# Fitting an antibody Fv to the surface of ClpS

The binder covered a largely helical surface of ClpS, the bacterial adapter protein of the ATP-dependent Clp protease. Along these helices, nonpolar side chains lay among charged ones, while two adjoining loops presented aromatic rings and exposed backbone.

Target sequence: MSGDKPDLQDDTLTDIDEETAEPPNFKVLLHNDDYTPKAFVVEILLAVFNKSLEDATRLMWHVHKNRIGVCGIYPFEVAETKIAQVTELARENGFPLKLTLEEE

Starting antibody Fv: VH: QVQLVQSGAEVKKPGASVKVSCKASGYTDTASIINWVRQAPRQGLEWMGMIQPINGITRYAQKFKDRVTMTRDTSTSTVYMELSSLRSEDTAVYYCARYVEDDDEFLFYEYWGQGTLVTVSS VL: DIVMTQTPLSLSVTPGQPASISCRSSESKENIDASPLLYWYLHKPGQPPQLLIYLVSLRASGVPDRFSGSGSGTDFTLKISRVEAEDVGVYYCMQYRFPLLTFGGGTKVEIK

Co-folded model of the target and the binder:
């Protein structure tokens, strides 16, 4: 098991050692409701979660059909900030849009 | 389908107010938004503001913020746009337009009322 | 407030020829990036405006595929691959930044 095999290094080494000591990431989950306009959902996915129009549209439909979807995966503080930002925008317009965190 | 029926034409003097109604048959959509748009003679379309019929929340274009009031009556499925301190340049056709969503397809539809001519003349 | 500038102001087209209309949104003093929720309408005299394109590039129901929209950021384009007689009217772009809307100044399309 020597380290002098170039072809094996890429496959073997990438599989072994990335999990130690890193803080966890969190999924930001978007929940469907019957009161938030779909266009608003697309807008926040573009502006806050940096989705392309295609990806934002696809995710919006996914949430509409499946009741929940993943907006992105971030460190805890980033995820919290994005949720707070979207929630403030939604409540200013009277939308009950709900976002939650789930550890990855 | 959803139809938007607006109140009839009005003739007003400068300084008066006008209140235009927009009634929708079949307000079944909880995400509905009603926009008010006008077109003065020989000019383009101009957004005035919007109201959410479900909760009464409004937003107004900066130009009209001090003179426009939008309200709703949920029992009659009617929204209203009132423009005060009328001037001759407020002569225009006023439209309501409904943003609606199709739950079965990804399409954002908008239905327009027939328009209401408001003439402001001395 | 966002200002939408359309060019050209008017366009005279031989039937069957293409047409192209541009729409540019102004930079705004907003804290959040402008949304690319961009729409195109056709307004014919005596009728309410008709939606052609929503979300930059999606055709509304019943709109022929000779109409196409494109663009991103602040620059958007409506193209008509072959102009027909029924395409005459004034075309407007509209940008939606919830809950605010802004119309462009309009482009009149006529047949030569």

All structures here were modeled, so every effect on binding should be read as a prediction rather than a measurement. Binder residues carry the label VH or VL, and unlabeled residues belong to ClpS. Numbering is sequential along each chain. Each variant was built on and compared with the working design, the best obtained up to that point.

## The CDR3 loops and the central helix

The first variant, VH N55Q/E105Y with VL F98I, was expected to be a much weaker binder than the starting Fv. Originally, VL Phe98 rested against Pro37 and Phe40, and its backbone hydrogen-bonded to Glu43. VH Asn55 only grazed Asn93 and Gly94, and VH Glu105 had no stable partner. The variant could not be placed reliably on ClpS, so its contacts were unknown.

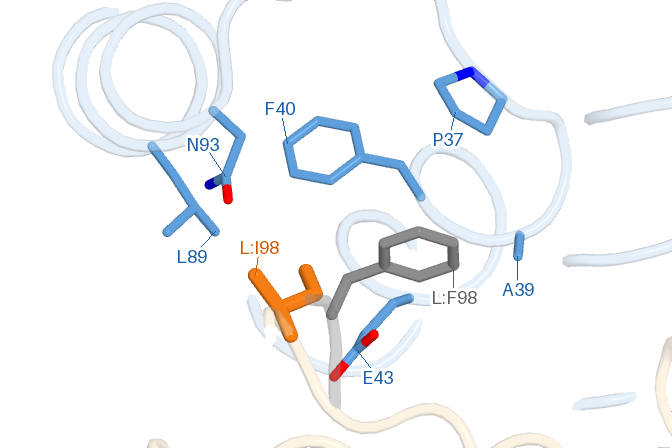
VL F98I is shown near Pro37, Phe40 and Glu43, with the old side chain gray, the new one orange and target residues blue. Here and below, any dashes link polar atoms that lie close in one sampled model; the text goes by what most predictions agree on, which may be fewer bonds.

Combining VH D103Y with VL R97N/F98K was computed to be strongly unfavorable. The substitutions removed the VL Phe98 ring and the carboxylate of VH Asp103, which had formed a salt bridge with Lys38. VL Arg97 had only brushed Glu43. Again no dependable binding arrangement emerged, and no single substitution could be blamed.

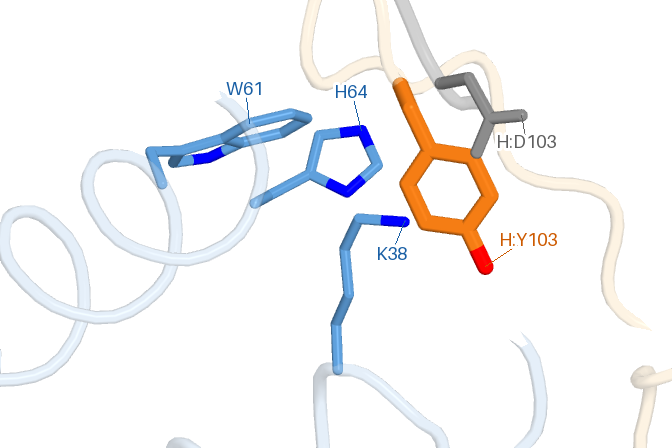
VH D103Y is shown near Lys38, Trp61 and His64, with the variant laid onto the earlier design's pose.

On its own, VL F98M was expected to give a weaker binder. Methionine still lay against Pro37 and Phe40, but the backbone hydrogen bond to Glu43 disappeared, as did a bond from VH Gln52 to the Asn93 backbone. A flexible chain may have braced this region less well than a rigid nonpolar ring.

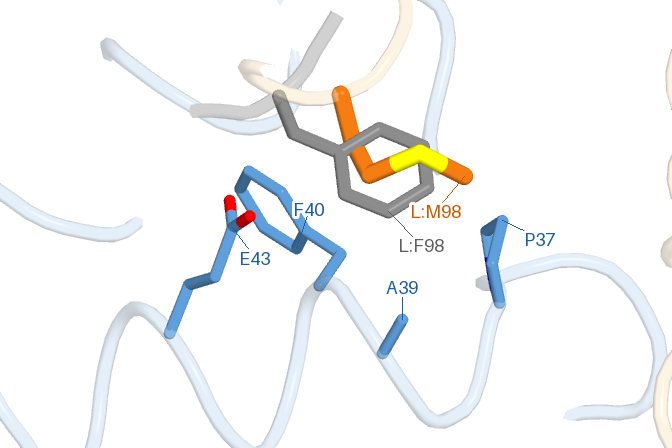
VL F98M is shown with Pro37, Ala39, Phe40 and Glu43.

VH E105S/F108I with VL P36A was computed to be unfavorable. VH Phe108 had rested on Lys38 and Ala39, whereas isoleucine made no lasting contact, and VH Asp103 stopped packing against His64. The faint new contacts of VH Ser105 with Trp61 and VL Ala36 with Leu46 apparently did not compensate.

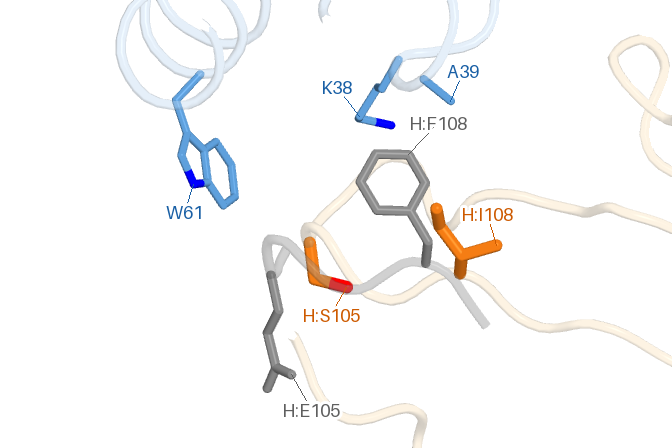
VH E105S/F108I is shown with Lys38, Ala39 and Trp61.

The VL F98H variant was expected to be a far weaker binder. Histidine kept the contacts with Phe40 and Glu43, reached Phe95 and hydrogen-bonded to Asn93, but it left Pro37. Packing was also lost between VH Gln52 and Phe95, and between VH Phe108 and Lys38. Taken with the methionine result, this suggested that the site preferred a side chain both aromatic and nonpolar.

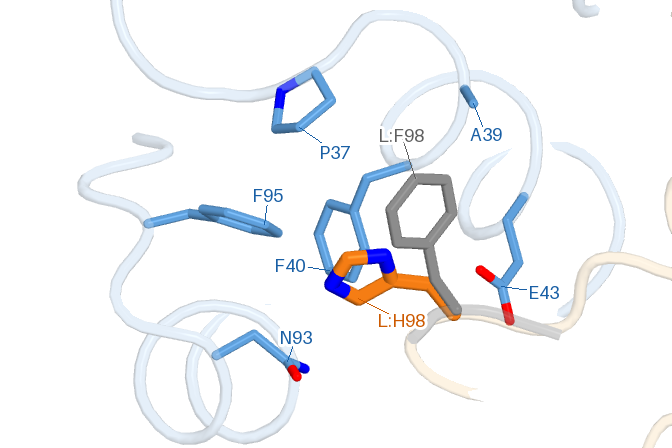
VL F98H is shown among Pro37, Phe40, Glu43, Asn93 and Phe95.

## The light chain along the helices

VH I33M/E105I with VL S35K was computed to be unfavorable. VH Met33 packed more fully against Pro37, and VH Ile105 grazed Trp61. The marginal contacts of VL position 35 shifted from Glu43 and Leu46 to Ala47 and Asn50, while VL Val56 lost its hold on Leu53. Disturbance along the light chain may have outweighed the added packing.

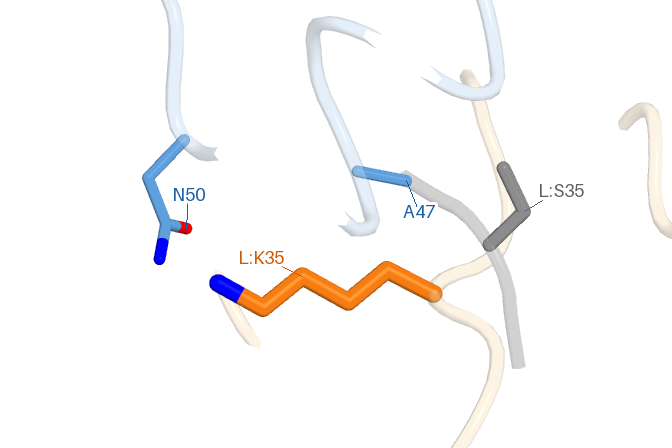
VL S35K is shown near Ala47 and Asn50, with the old binder laid onto the new pose.

VL L55F left predicted binding essentially unchanged. Leucine had scarcely reached Leu53, whereas the larger ring lay against both Leu53 and Val42. VH also gained packing on Tyr35 and Pro37. The contacts did not explain why no benefit followed, and the starting Fv remained the working design.

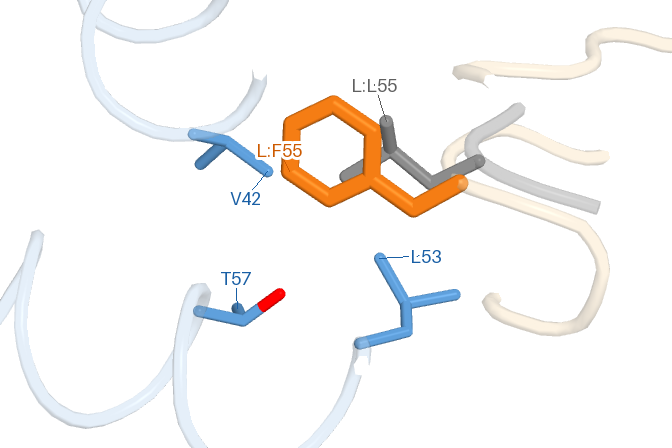
VL L55F is shown with Val42, Leu53 and Thr57.

VL D33N/S35N/P99G was computed to be favorable and became the working design. All three positions touched ClpS only lightly, before and after. Elsewhere, VH Ile57 gained packing on Gly94, VH Arg59 on Asn93 and VL Leu37 on Val42. VH hydrogen bonds to the Glu92 and Asn93 backbones were lost, along with VL Phe98 packing on Phe40. Removing a negative charge near Glu43 or freeing the backbone with glycine might have helped, but neither effect was isolated.

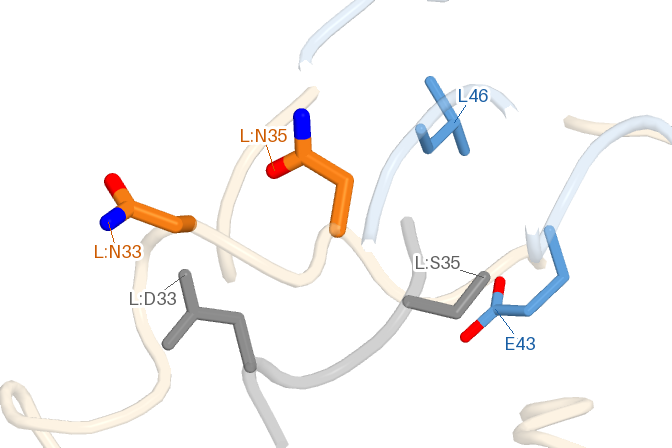
VL D33N/S35N is shown beside Glu43 and Leu46.

With VL L37K, the Fv was expected to be a much weaker binder. Leucine had covered Ala39, Val42, Glu43 and Leu46, but lysine retained only Glu43. VL Val56 and VL Tyr96 also lost packing, although VH gained some contacts. Despite the nearby glutamate, this mostly nonpolar patch probably accommodated a charge poorly.

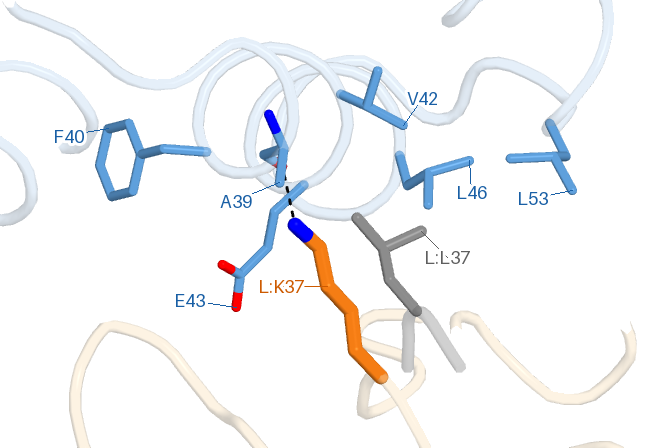
VL L37K is shown with Ala39, Val42, Glu43 and Leu46.

## The Gly94 loop and the Val42 patch

VH I57H was expected to yield a stronger binder and was carried forward. Isoleucine had simply leaned on Gly94. Histidine packed against Asn93 and Gly94 and hydrogen-bonded to the backbones of Glu92 and Gly94. Its polar ring plausibly suited the end of a helix, where backbone groups often lack partners. The gain came even though VH Asp103 lost its Lys38 salt bridge and His64 packing.

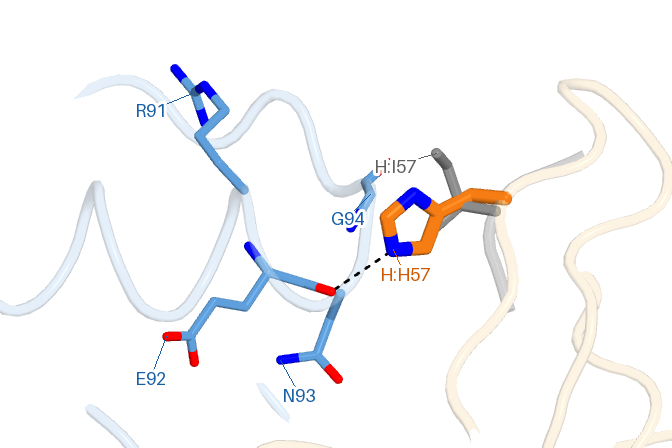
VH I57H is shown with Arg91, Glu92, Asn93 and Gly94.

VL L37M was computed to be neutral and was not retained. Methionine kept Glu43 and exchanged Val42 and Leu46 for Ala39, while VH Phe106 took up contact with Val42. The patch appeared to tolerate a different nonpolar shape.

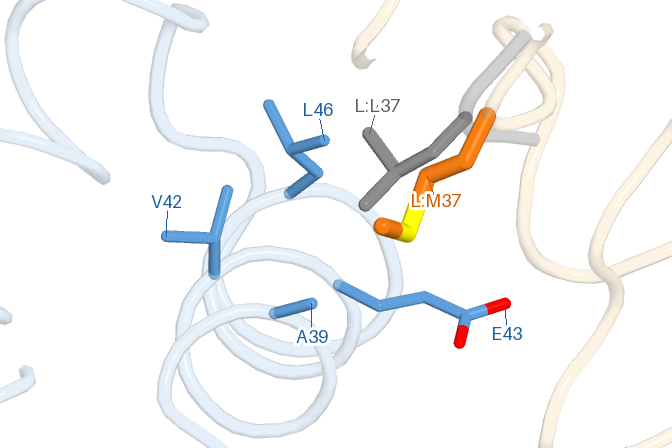
VL L37M is shown beside Ala39, Val42, Glu43 and Leu46.

VH A31V/E101D with VL L37F made no appreciable difference to predicted binding, so the working design stood. VH Val31 added Pro37 to the existing Tyr35 contact, while VH Asp101 kept the bonds to Lys38 but lost Pro37. VL Phe37 covered Ala39, Val42 and Glu43, leaving Leu46 to VL Pro36. These changes may have been individually minor or may have canceled.

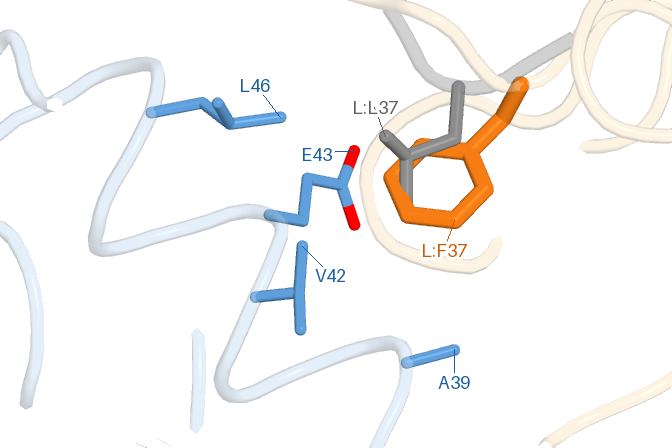
VL L37F is shown against Ala39, Val42, Glu43 and Leu46.

## The heavy chain around Tyr35, Lys38 and Trp61

The VH Q52Y/I54Y/D102K variant was expected to bind about as well as the working design and was set aside. VH Tyr52 kept Phe95 and added packing and a hydrogen bond at Tyr35. VH Tyr54 lay against Tyr35 as isoleucine had, and VH position 102 still only skimmed Lys38. VH His57 gained packing on Glu92 but lost its bond to Gly94, possibly offsetting the gains.

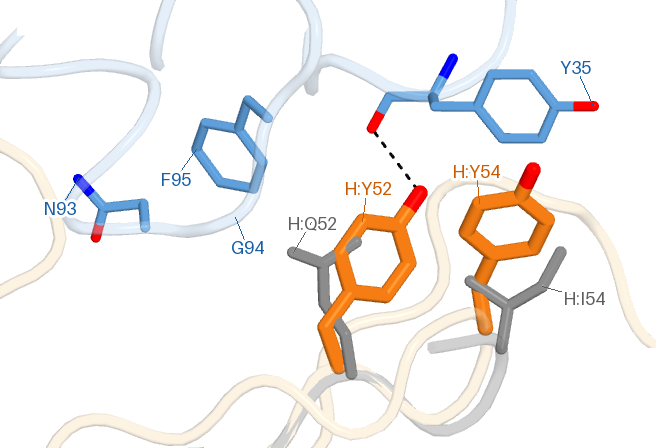
VH Q52Y/I54Y is shown with Tyr35, Asn93, Gly94 and Phe95.

VH R59E/F106Y with VL N33M was computed to be highly unfavorable. VH Phe106 had spanned Lys38, Thr57, Met60 and Trp61, but tyrosine held only Trp61. VH Glu59 lost arginine's packing and hydrogen bond with Asn93, while VL position 33 stayed peripheral. VH His57 and VL Phe98 lost contacts too. Repulsion from Glu92 and a poorly accommodated tyrosine hydroxyl were both plausible causes.

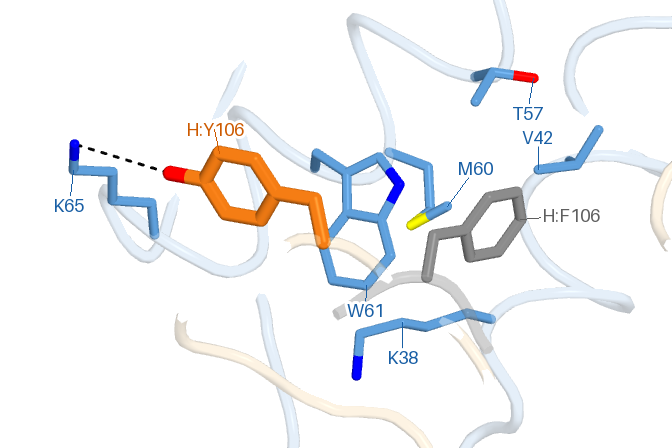
VH F106Y is shown with Lys38, Thr57, Met60 and Trp61.

A weaker binder was expected from VH F108K. The ring had rested on Ala39, whereas lysine found no steady partner. VH His57 also lost its bond to the Glu92 backbone, although other VH contacts formed. Like isoleucine earlier, lysine seemed unable to replace the ring's broad packing surface.

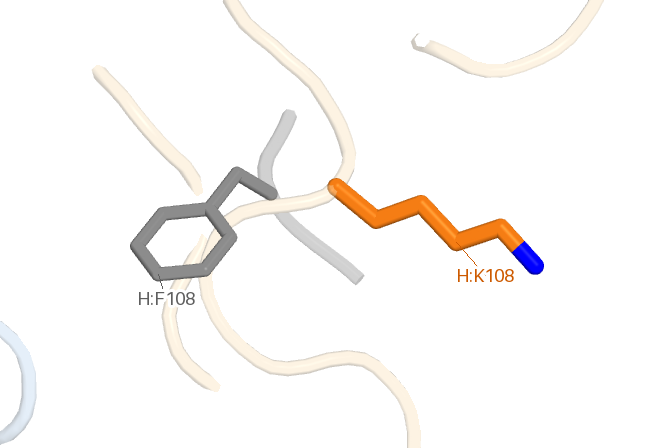
VH F108K is shown with the old binder laid onto the new pose and no target residue close enough to draw.

VH A31V/E101D with VL Y96S was computed to be favorable and was adopted. VH Val31 again bridged Tyr35 and Pro37. This time VH Asp101 preserved glutamate's Pro37 packing as well as its salt bridge and hydrogen bond with Lys38. VL Tyr96 had packed against Phe40 and Glu43, but serine merely brushed Glu43, and VL Leu37 lost Val42. Because the same VH pair had been neutral alongside VL L37F, the light-chain context appeared to matter, though the contacts did not fully explain the gain.

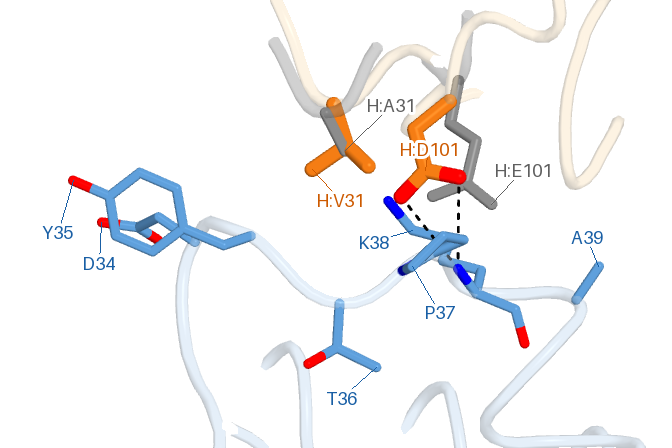
VH A31V/E101D is shown along the target segment from Asp34 to Ala39.

## The assembled interface

The best design overall carried VH A31V/I57H/E101D and VL D33N/S35N/Y96S/P99G. It was expected to be a much stronger binder than the starting Fv, and its interface was modeled with confidence.

Final sequence: VH: QVQLVQSGAEVKKPGASVKVSCKASGYTDTVSIINWVRQAPRQGLEWMGMIQPINGHTRYAQKFKDRVTMTRDTSTSTVYMELSSLRSEDTAVYYCARYVDDDDEFLFYEYWGQGTLVTVSS VL: DIVMTQTPLSLSVTPGQPASISCRSSESKENINANPLLYWYLHKPGQPPQLLIYLVSLRASGVPDRFSGSGSGTDFTLKISRVEAEDVGVYYCMQSRFGLLTFGGGTKVEIK

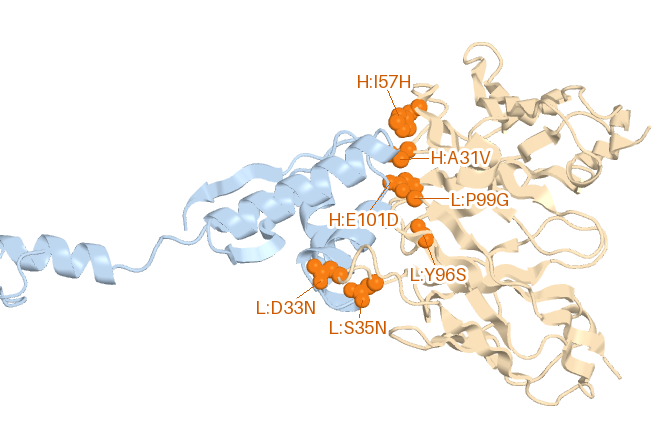
The final complex is shown with ClpS pale blue, the binder pale orange and side chains that differ from the start as orange spheres.

On the helical face, the predictions favored nonpolar packing. VL position 98 did best with phenylalanine, which finally lay among Phe40, Glu43, Ile44, Ala47 and Leu89. VL position 37 called for a hydrophobic side chain such as leucine, while VL Leu55 covered Leu53 and VH Leu107 met Met60 and Trp61.

Around the helix ends, the predictions favored polar partners. VH His57 and VH Gln52 bonded to the backbone around Gly94, and VH Arg59 paired with Glu92. Acidic side chains at VH positions 101 and 103 engaged Lys38, while VH Tyr99 bonded to the Lys38 and Ala39 backbones. Nearby, the nonpolar VH Val31 and VH Ile54 covered Tyr35.

The predictions argued against replacing VL Phe98 or putting lysine at VL position 37 or VH position 108. They also suggested caution over acid at VH position 59 and tyrosine at VH positions 103 and 106, although these were tested only in combinations. Extra bulk that added contacts did not reliably improve predicted binding.